Scientist: A phenylalanine on a helix of shikimate kinase marks the site for this 65-residue minibinder.

The target sequence is: MQTEQVRNIVLVGFMASGKSSVSRALSRRCRWPRVDVDDEILARAGKPIADIFRDSGEEAFRELERSVVRDLCVGSGRIIAAGGGSFIDEESRSAMLTGGTVFYLSTTPETIHKRVTKGHPNAPVRPLLAGGDPLERIKELLAQRGPAYAQAHHTVETDNLSPVRVAESILKICGPGLGKNTRSNK

The starting binder is: MSAIFMLALGPGYPSFIEPMVYFTAQVAKKHPNADDEELLEHMIEETKNEKIREYLKEVLEELRQ

How should I read the comparisons?

Colleague: Structures and outcomes alike are computed, and only experiments could confirm them. Each variant changes the incumbent, the best binder so far, and is compared with it. Changes carry forward only when they improve on it.

Scientist: What happens with S to K at position 15, Q to E at position 26 and E to N at position 46?

Colleague: Predicted affinity falls sharply. In binder helix 2, Q26 hydrogen-bonds to target D51 and R54, whereas E26 only rests against target A50. Glutamate lacks the amide's donor group and may repel D51. Loop position 15 also loses a backbone hydrogen bond to target R62, while position 46 stays marginal. No single change can be blamed.

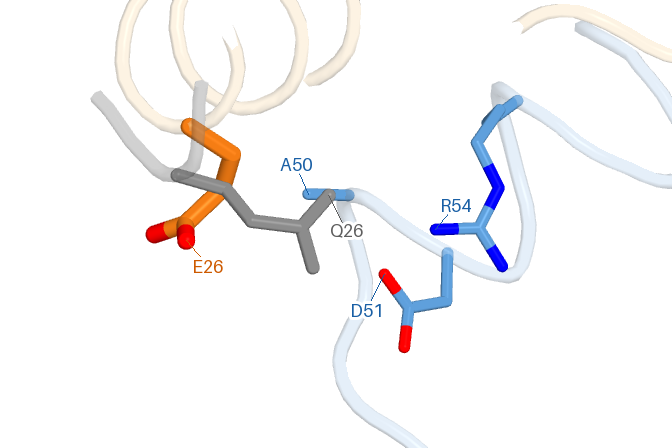
Q to E at position 26 beside target A50, D51 and R54, with the old side chain gray, the new one orange and target residues blue. The close-ups each come from a single predicted structure, whose polar contacts are dashed; the text counts only contacts that most of the models share.

Scientist: And E to L at position 18?

Colleague: The modelled interaction gets much weaker. From helix 2, binder E18 forms a salt bridge with target R145 and a hydrogen bond to the backbone of target G85. Leucine can make neither and only grazes target M15 and G84, and the binder shifts. This spot appears to favor a polar acceptor.

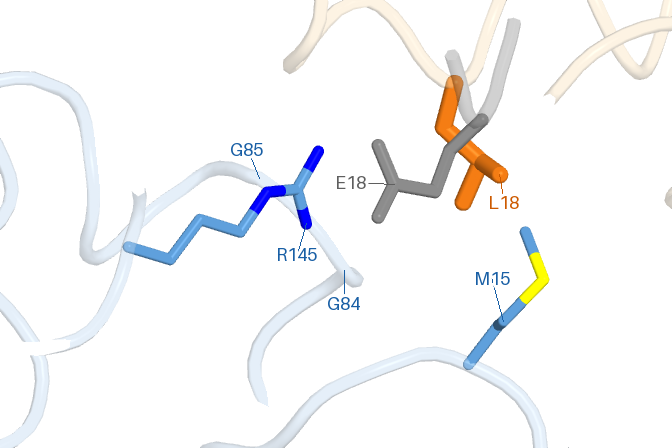
E to L at position 18, with target M15, G84, G85 and R145.

Scientist: What about I to L at position 17?

Colleague: Predicted affinity is essentially unchanged, so the incumbent stays. This helix 2 side chain trades contact with target L141 for target F14 and M15. One hydrophobic contact plausibly compensates for another.

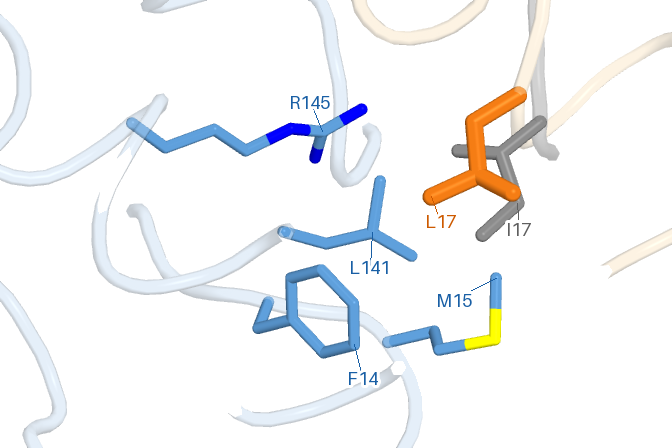
I to L at position 17, with target F14, M15, L141 and R145.

Scientist: How does F to I at position 23 fare?

Colleague: It is predicted to destabilize the complex greatly. Binder F23, in helix 2, lies against target R54 and F53, the phenylalanine you mention. With isoleucine, the binder has no reliable placement. A shorter, branched side chain probably cannot replace the ring's broad face.

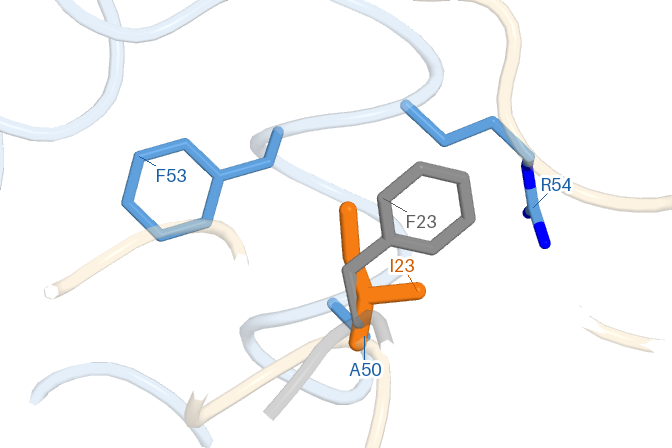
F to I at position 23, with target A50, F53 and R54.

Scientist: Take D to S at position 36 with E to R at position 46.

Colleague: That pair is far inferior by the score. In the incumbent's helix 3, D36 touches target L128 and E46 skims target R54. Arginine could bring repulsion near R54, but the variant's binding arrangement is uncertain and neither change is tested alone.

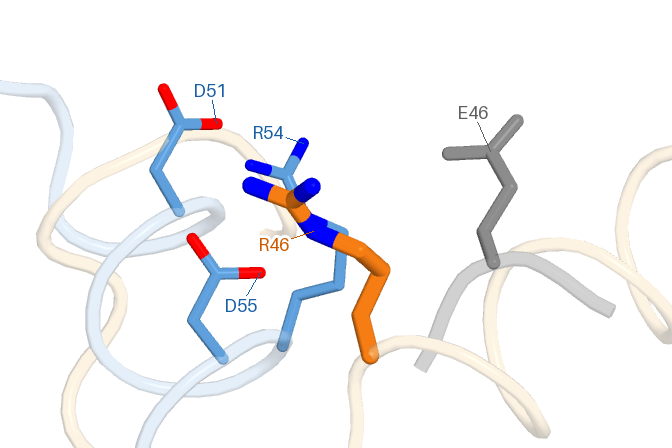
E to R at position 46, overlaid on the earlier pose near target D51, R54 and D55.

Scientist: What does F to R at position 16 do?

Colleague: Predicted affinity falls. Binder F16, in the loop before helix 2, rests on target F53 and E58. Arginine gains a salt bridge with target E65 and a hydrogen bond to the backbone of target G85, but it leaves F53 and puts a positive charge beside target R62. Lost aromatic packing and repulsion probably outweigh the new polar bonds.

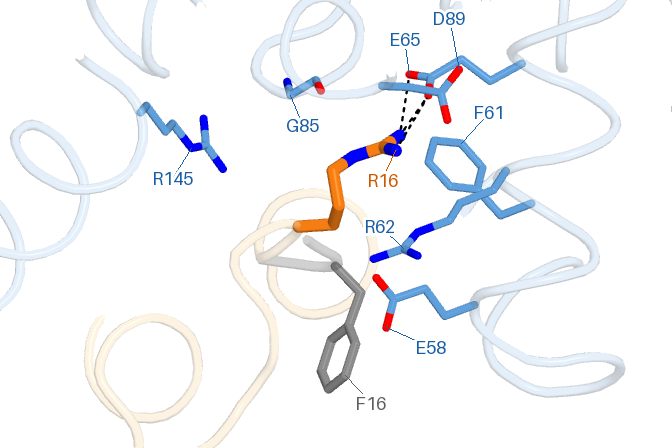
F to R at position 16, with target E58, F61, R62, E65 and G85.

Scientist: What of D to Y at position 36, T to W at position 47 and K to Q at position 48?

Colleague: The variant underperforms badly in silico. Binder loop residues T47 and K48 originally hydrogen-bond to the backbone of target R54, and binder D36 meets target L128. A bulky tryptophan might disrupt that loop, though no dependable pose emerges to show which change matters.

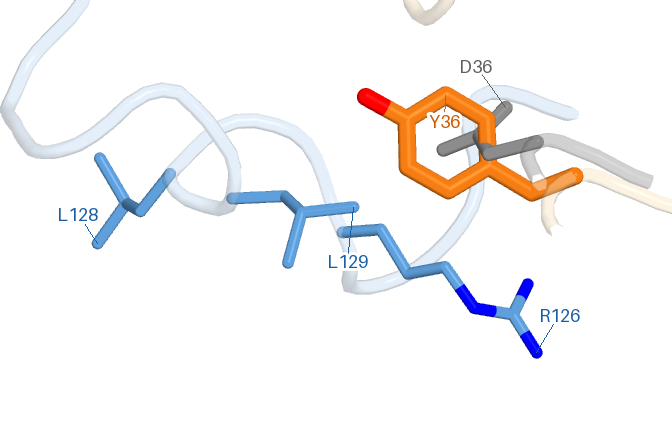
D to Y at position 36, with target R126, L128 and L129.

Scientist: Suppose E to L at position 18 comes with I to K at position 52 and L to Y at position 63.

Colleague: Predicted affinity falls steeply. In the incumbent's helix 4, I52 contacts target F53 and L63 contacts target L128, while the variant cannot be placed with any certainty. Leucine at position 18 is already very costly alone, so this says little about the other two changes, except that they do not rescue it.

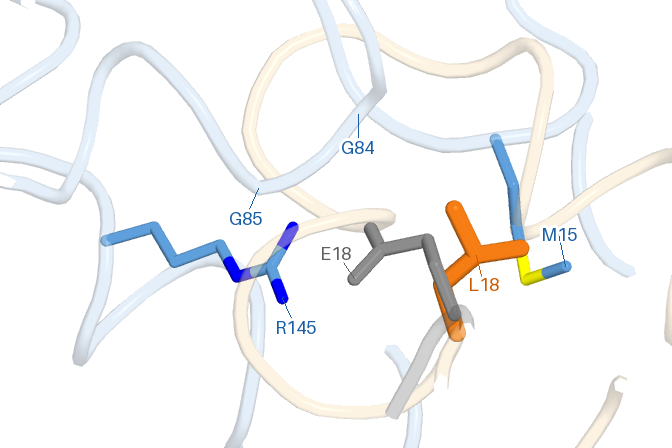
E to L at position 18, overlaid on the earlier pose near target M15, G84, G85 and R145.

Scientist: How about M to F at position 6, L to F at position 9 and E to N at position 46?

Colleague: Together they are inferior by the score. In binder helix 1, F6 keeps target R137 but loses target P134. Binder F9 retains leucine's contacts with target R137 and L141 and adds target F14, M15 and I138, while position 46 remains peripheral. The binder shifts, perhaps to accommodate the rings, so wider contact need not mean a better fit.

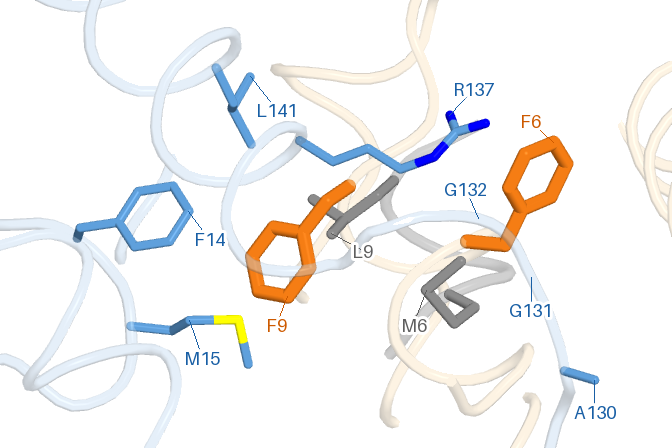
L to F at position 9 and M to F at position 6, with target F14, M15, A130, R137 and L141.

Scientist: And P to I at position 14?

Colleague: The modelled interaction holds about level, and proline stays. Both residues at this loop position touch target L141 and make a backbone hydrogen bond to target R145. Isoleucine adds packing against target Q144 and R145, and further contacts appear elsewhere. The contacts do not explain why no benefit follows.

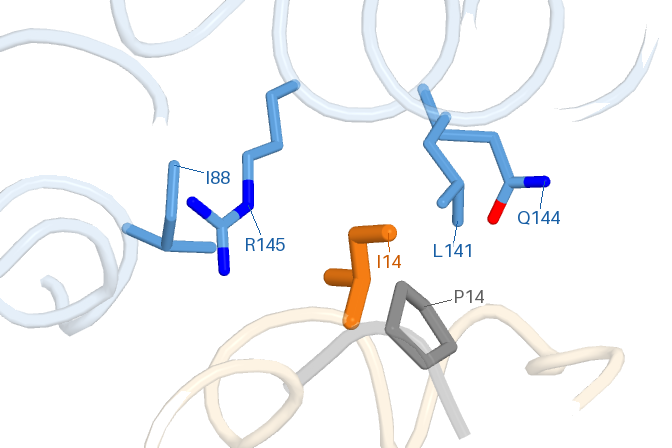
P to I at position 14, with target I88, L141, Q144 and R145.

Scientist: What comes of L to M at position 9 with S to N at position 15?

Colleague: Predicted affinity rises, and this variant becomes the incumbent. Binder M9 keeps target L141, reaches target M15 and I138, and trades packing on target R137 for a backbone hydrogen bond to it. Flexible, unbranched methionine may suit this hydrophobic patch better than leucine or a rigid ring. Binder N15 loses the backbone bond to target R62 and makes only glancing contacts. Elsewhere, binder G10 bonds to target R137, and binder F16 and P19 gain target F61 and I49, respectively. The credit belongs to the pair.

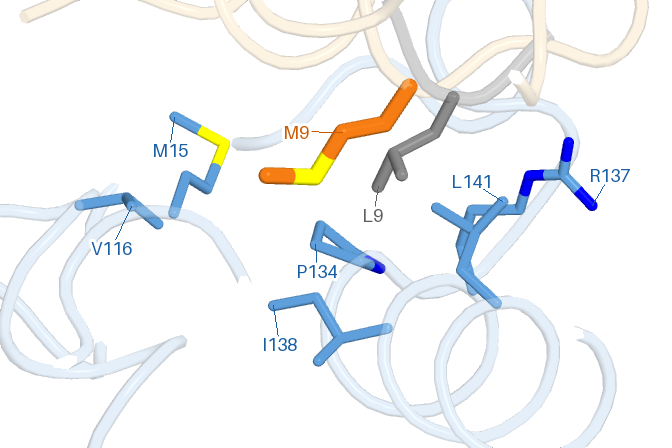
L to M at position 9, with target M15, R137, I138 and L141.

Scientist: Consider I to K at position 52 with E to D at position 62.

Colleague: The pair is predicted to destabilize the complex severely, leaving no trustworthy pose. In the incumbent's helix 4, I52 lies against target F53 and E62 against target L128. Burying a charge beside F53 is a plausible cause. Both variants with this lysine fare very poorly, but neither isolates it.

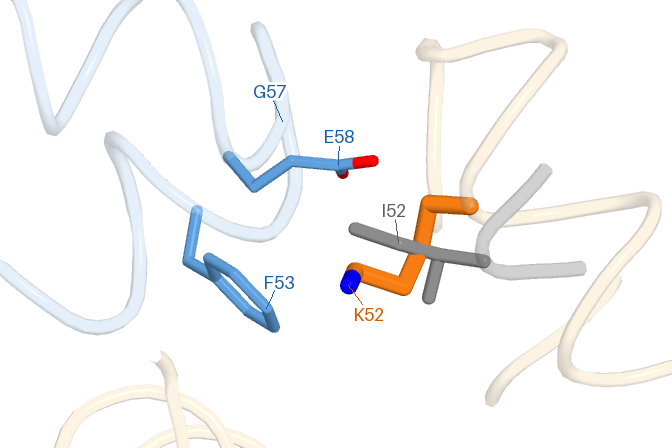
I to K at position 52, with target F53, G57 and E58.

Scientist: What happens with Y to K at position 13?

Colleague: The modelled interaction gets weaker. In the incumbent, this loop tyrosine leans on target F53 and E58, whereas lysine finds no lasting partner. The binder moves, its F16 exchanging target F61 and R62 for F53, and its I17 losing target F14. The ring probably helps hold the loop in position.

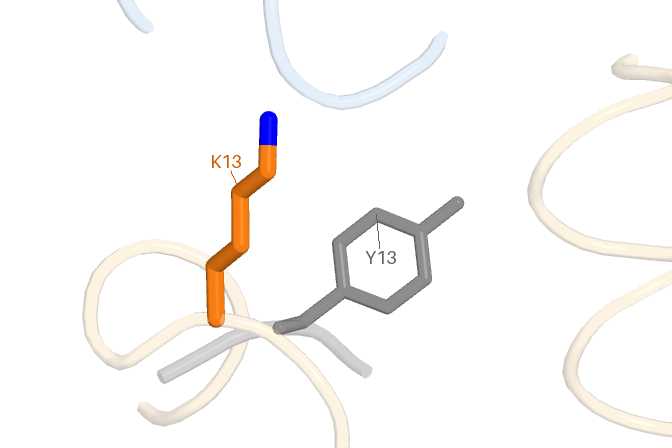
Y to K at position 13, with the old binder overlaid on the new pose and no target residue near enough to draw.

Scientist: And M to Q at position 6?

Colleague: It outperforms the incumbent in silico and replaces it. Binder M6 sits against target A130 and P134, while glutamine only brushes those and target L129. Neighboring binder F5 gains contact with target M15. A polar side chain may suit this edge or let helix 1 settle, though its own contacts do not explain the gain.

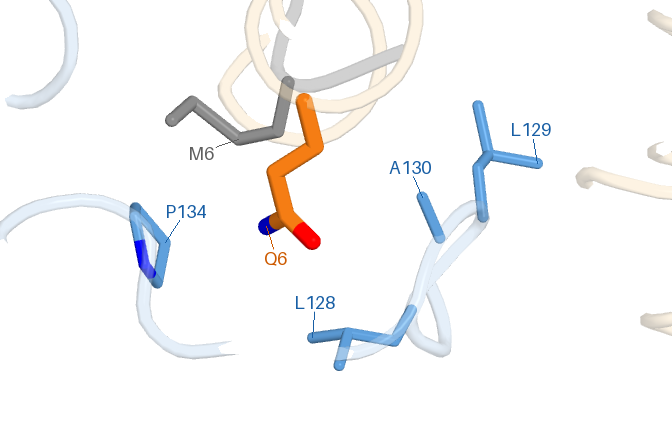
M to Q at position 6, with target L128, L129, A130 and P134.

Scientist: How do L to I at position 7, Y to F at position 13 and K to R at position 48 fare?

Colleague: The variant is superior by the score, so all three carry forward. Their contacts hardly differ from before. Binder I7, in helix 1, still skims target L129, and binder F13 keeps a ring on target F53 and E58. Binder R48 retains the backbone bond to target R54 and contact with target D55. Binder D36 even loses a salt bridge with target R126, so the source of the gain is unclear, but the tyrosine hydroxyl seems dispensable.

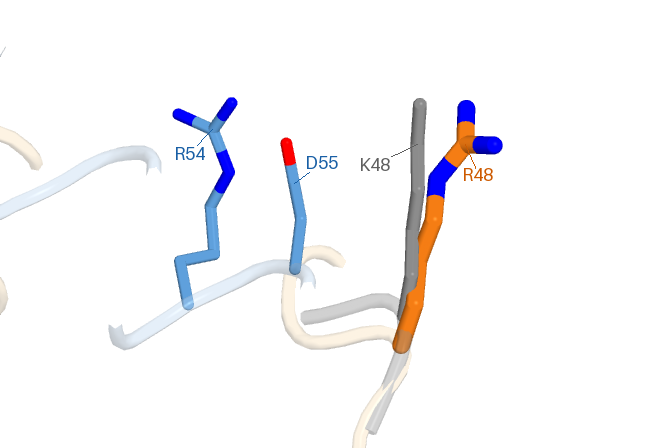
K to R at position 48, with target R54 and D55.

Scientist: What about F to R at position 5 with F to L at position 23?

Colleague: Predicted affinity falls a long way, and the binder's placement becomes uncertain. In the incumbent, F5 covers target M15 and V116, and F23 covers target F53 and R54. Arginine would bring charge to a hydrophobic patch, while leucine removes the ring, as isoleucine does in the earlier variant. Either could be responsible.

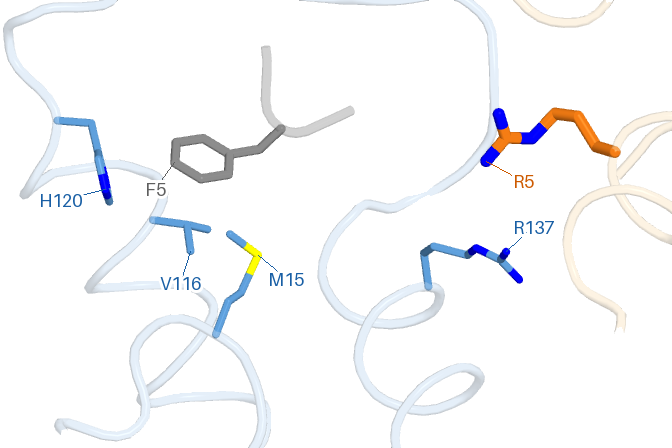
F to R at position 5, overlaid on the earlier pose near target M15, V116, H120 and R137.

Scientist: And P to A at position 19 with M to F at position 20?

Colleague: That variant underperforms heavily in silico. In binder helix 2, P19 nestles among target I49, F53 and F61, and alanine loses I49. Position 20 touches target F53 either way. Binder M9 also loses target M15, although binder E18 gains a salt bridge with target R145. These mixed contacts do not fully explain so large a drop. Proline may shape the start of the helix, or the new ring may crowd its neighbors.

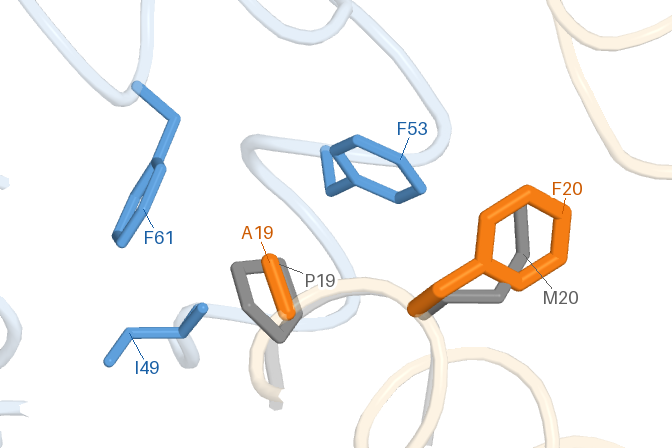
P to A at position 19 and M to F at position 20, with target I49, F53 and F61.

Scientist: Which design is best overall?

Colleague: The incumbent carrying Q6, I7, M9, F13, N15 and R48 is far superior to the start by the score, and its interface is predicted with confidence.

Its sequence is: MSAIFQIAMGPGFPNFIEPMVYFTAQVAKKHPNADDEELLEHMIEETRNEKIREYLKEVLEELRQ

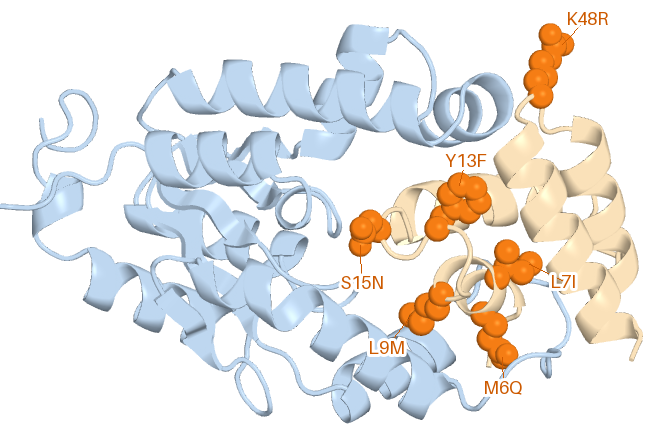
The final complex, with the target pale blue, the binder pale orange and side chains that differ from the start as orange spheres.

Scientist: What does this target want from a binder?

Colleague: The predictions favor a hydrophobic collar around target F53: aromatic rings at binder positions 13, 16 and 23, supported by P19, M20 and I52, though those three are changed only in combinations. A second patch, around target M15, takes binder F5, a flexible M9 and either isoleucine or leucine at position 17, with a polar Q6 at its edge.

They also favor glutamate at binder position 18, which in the final design hydrogen-bonds to the backbone of target G84. Binder Y22 bonds to target D38, binder Q26 to target D51 and R54, and binder T47 and R48 to the backbone of R54. The predictions argue against replacing the rings with positive or smaller aliphatic side chains, putting leucine at position 18, or adding positive charge beside the target's arginines.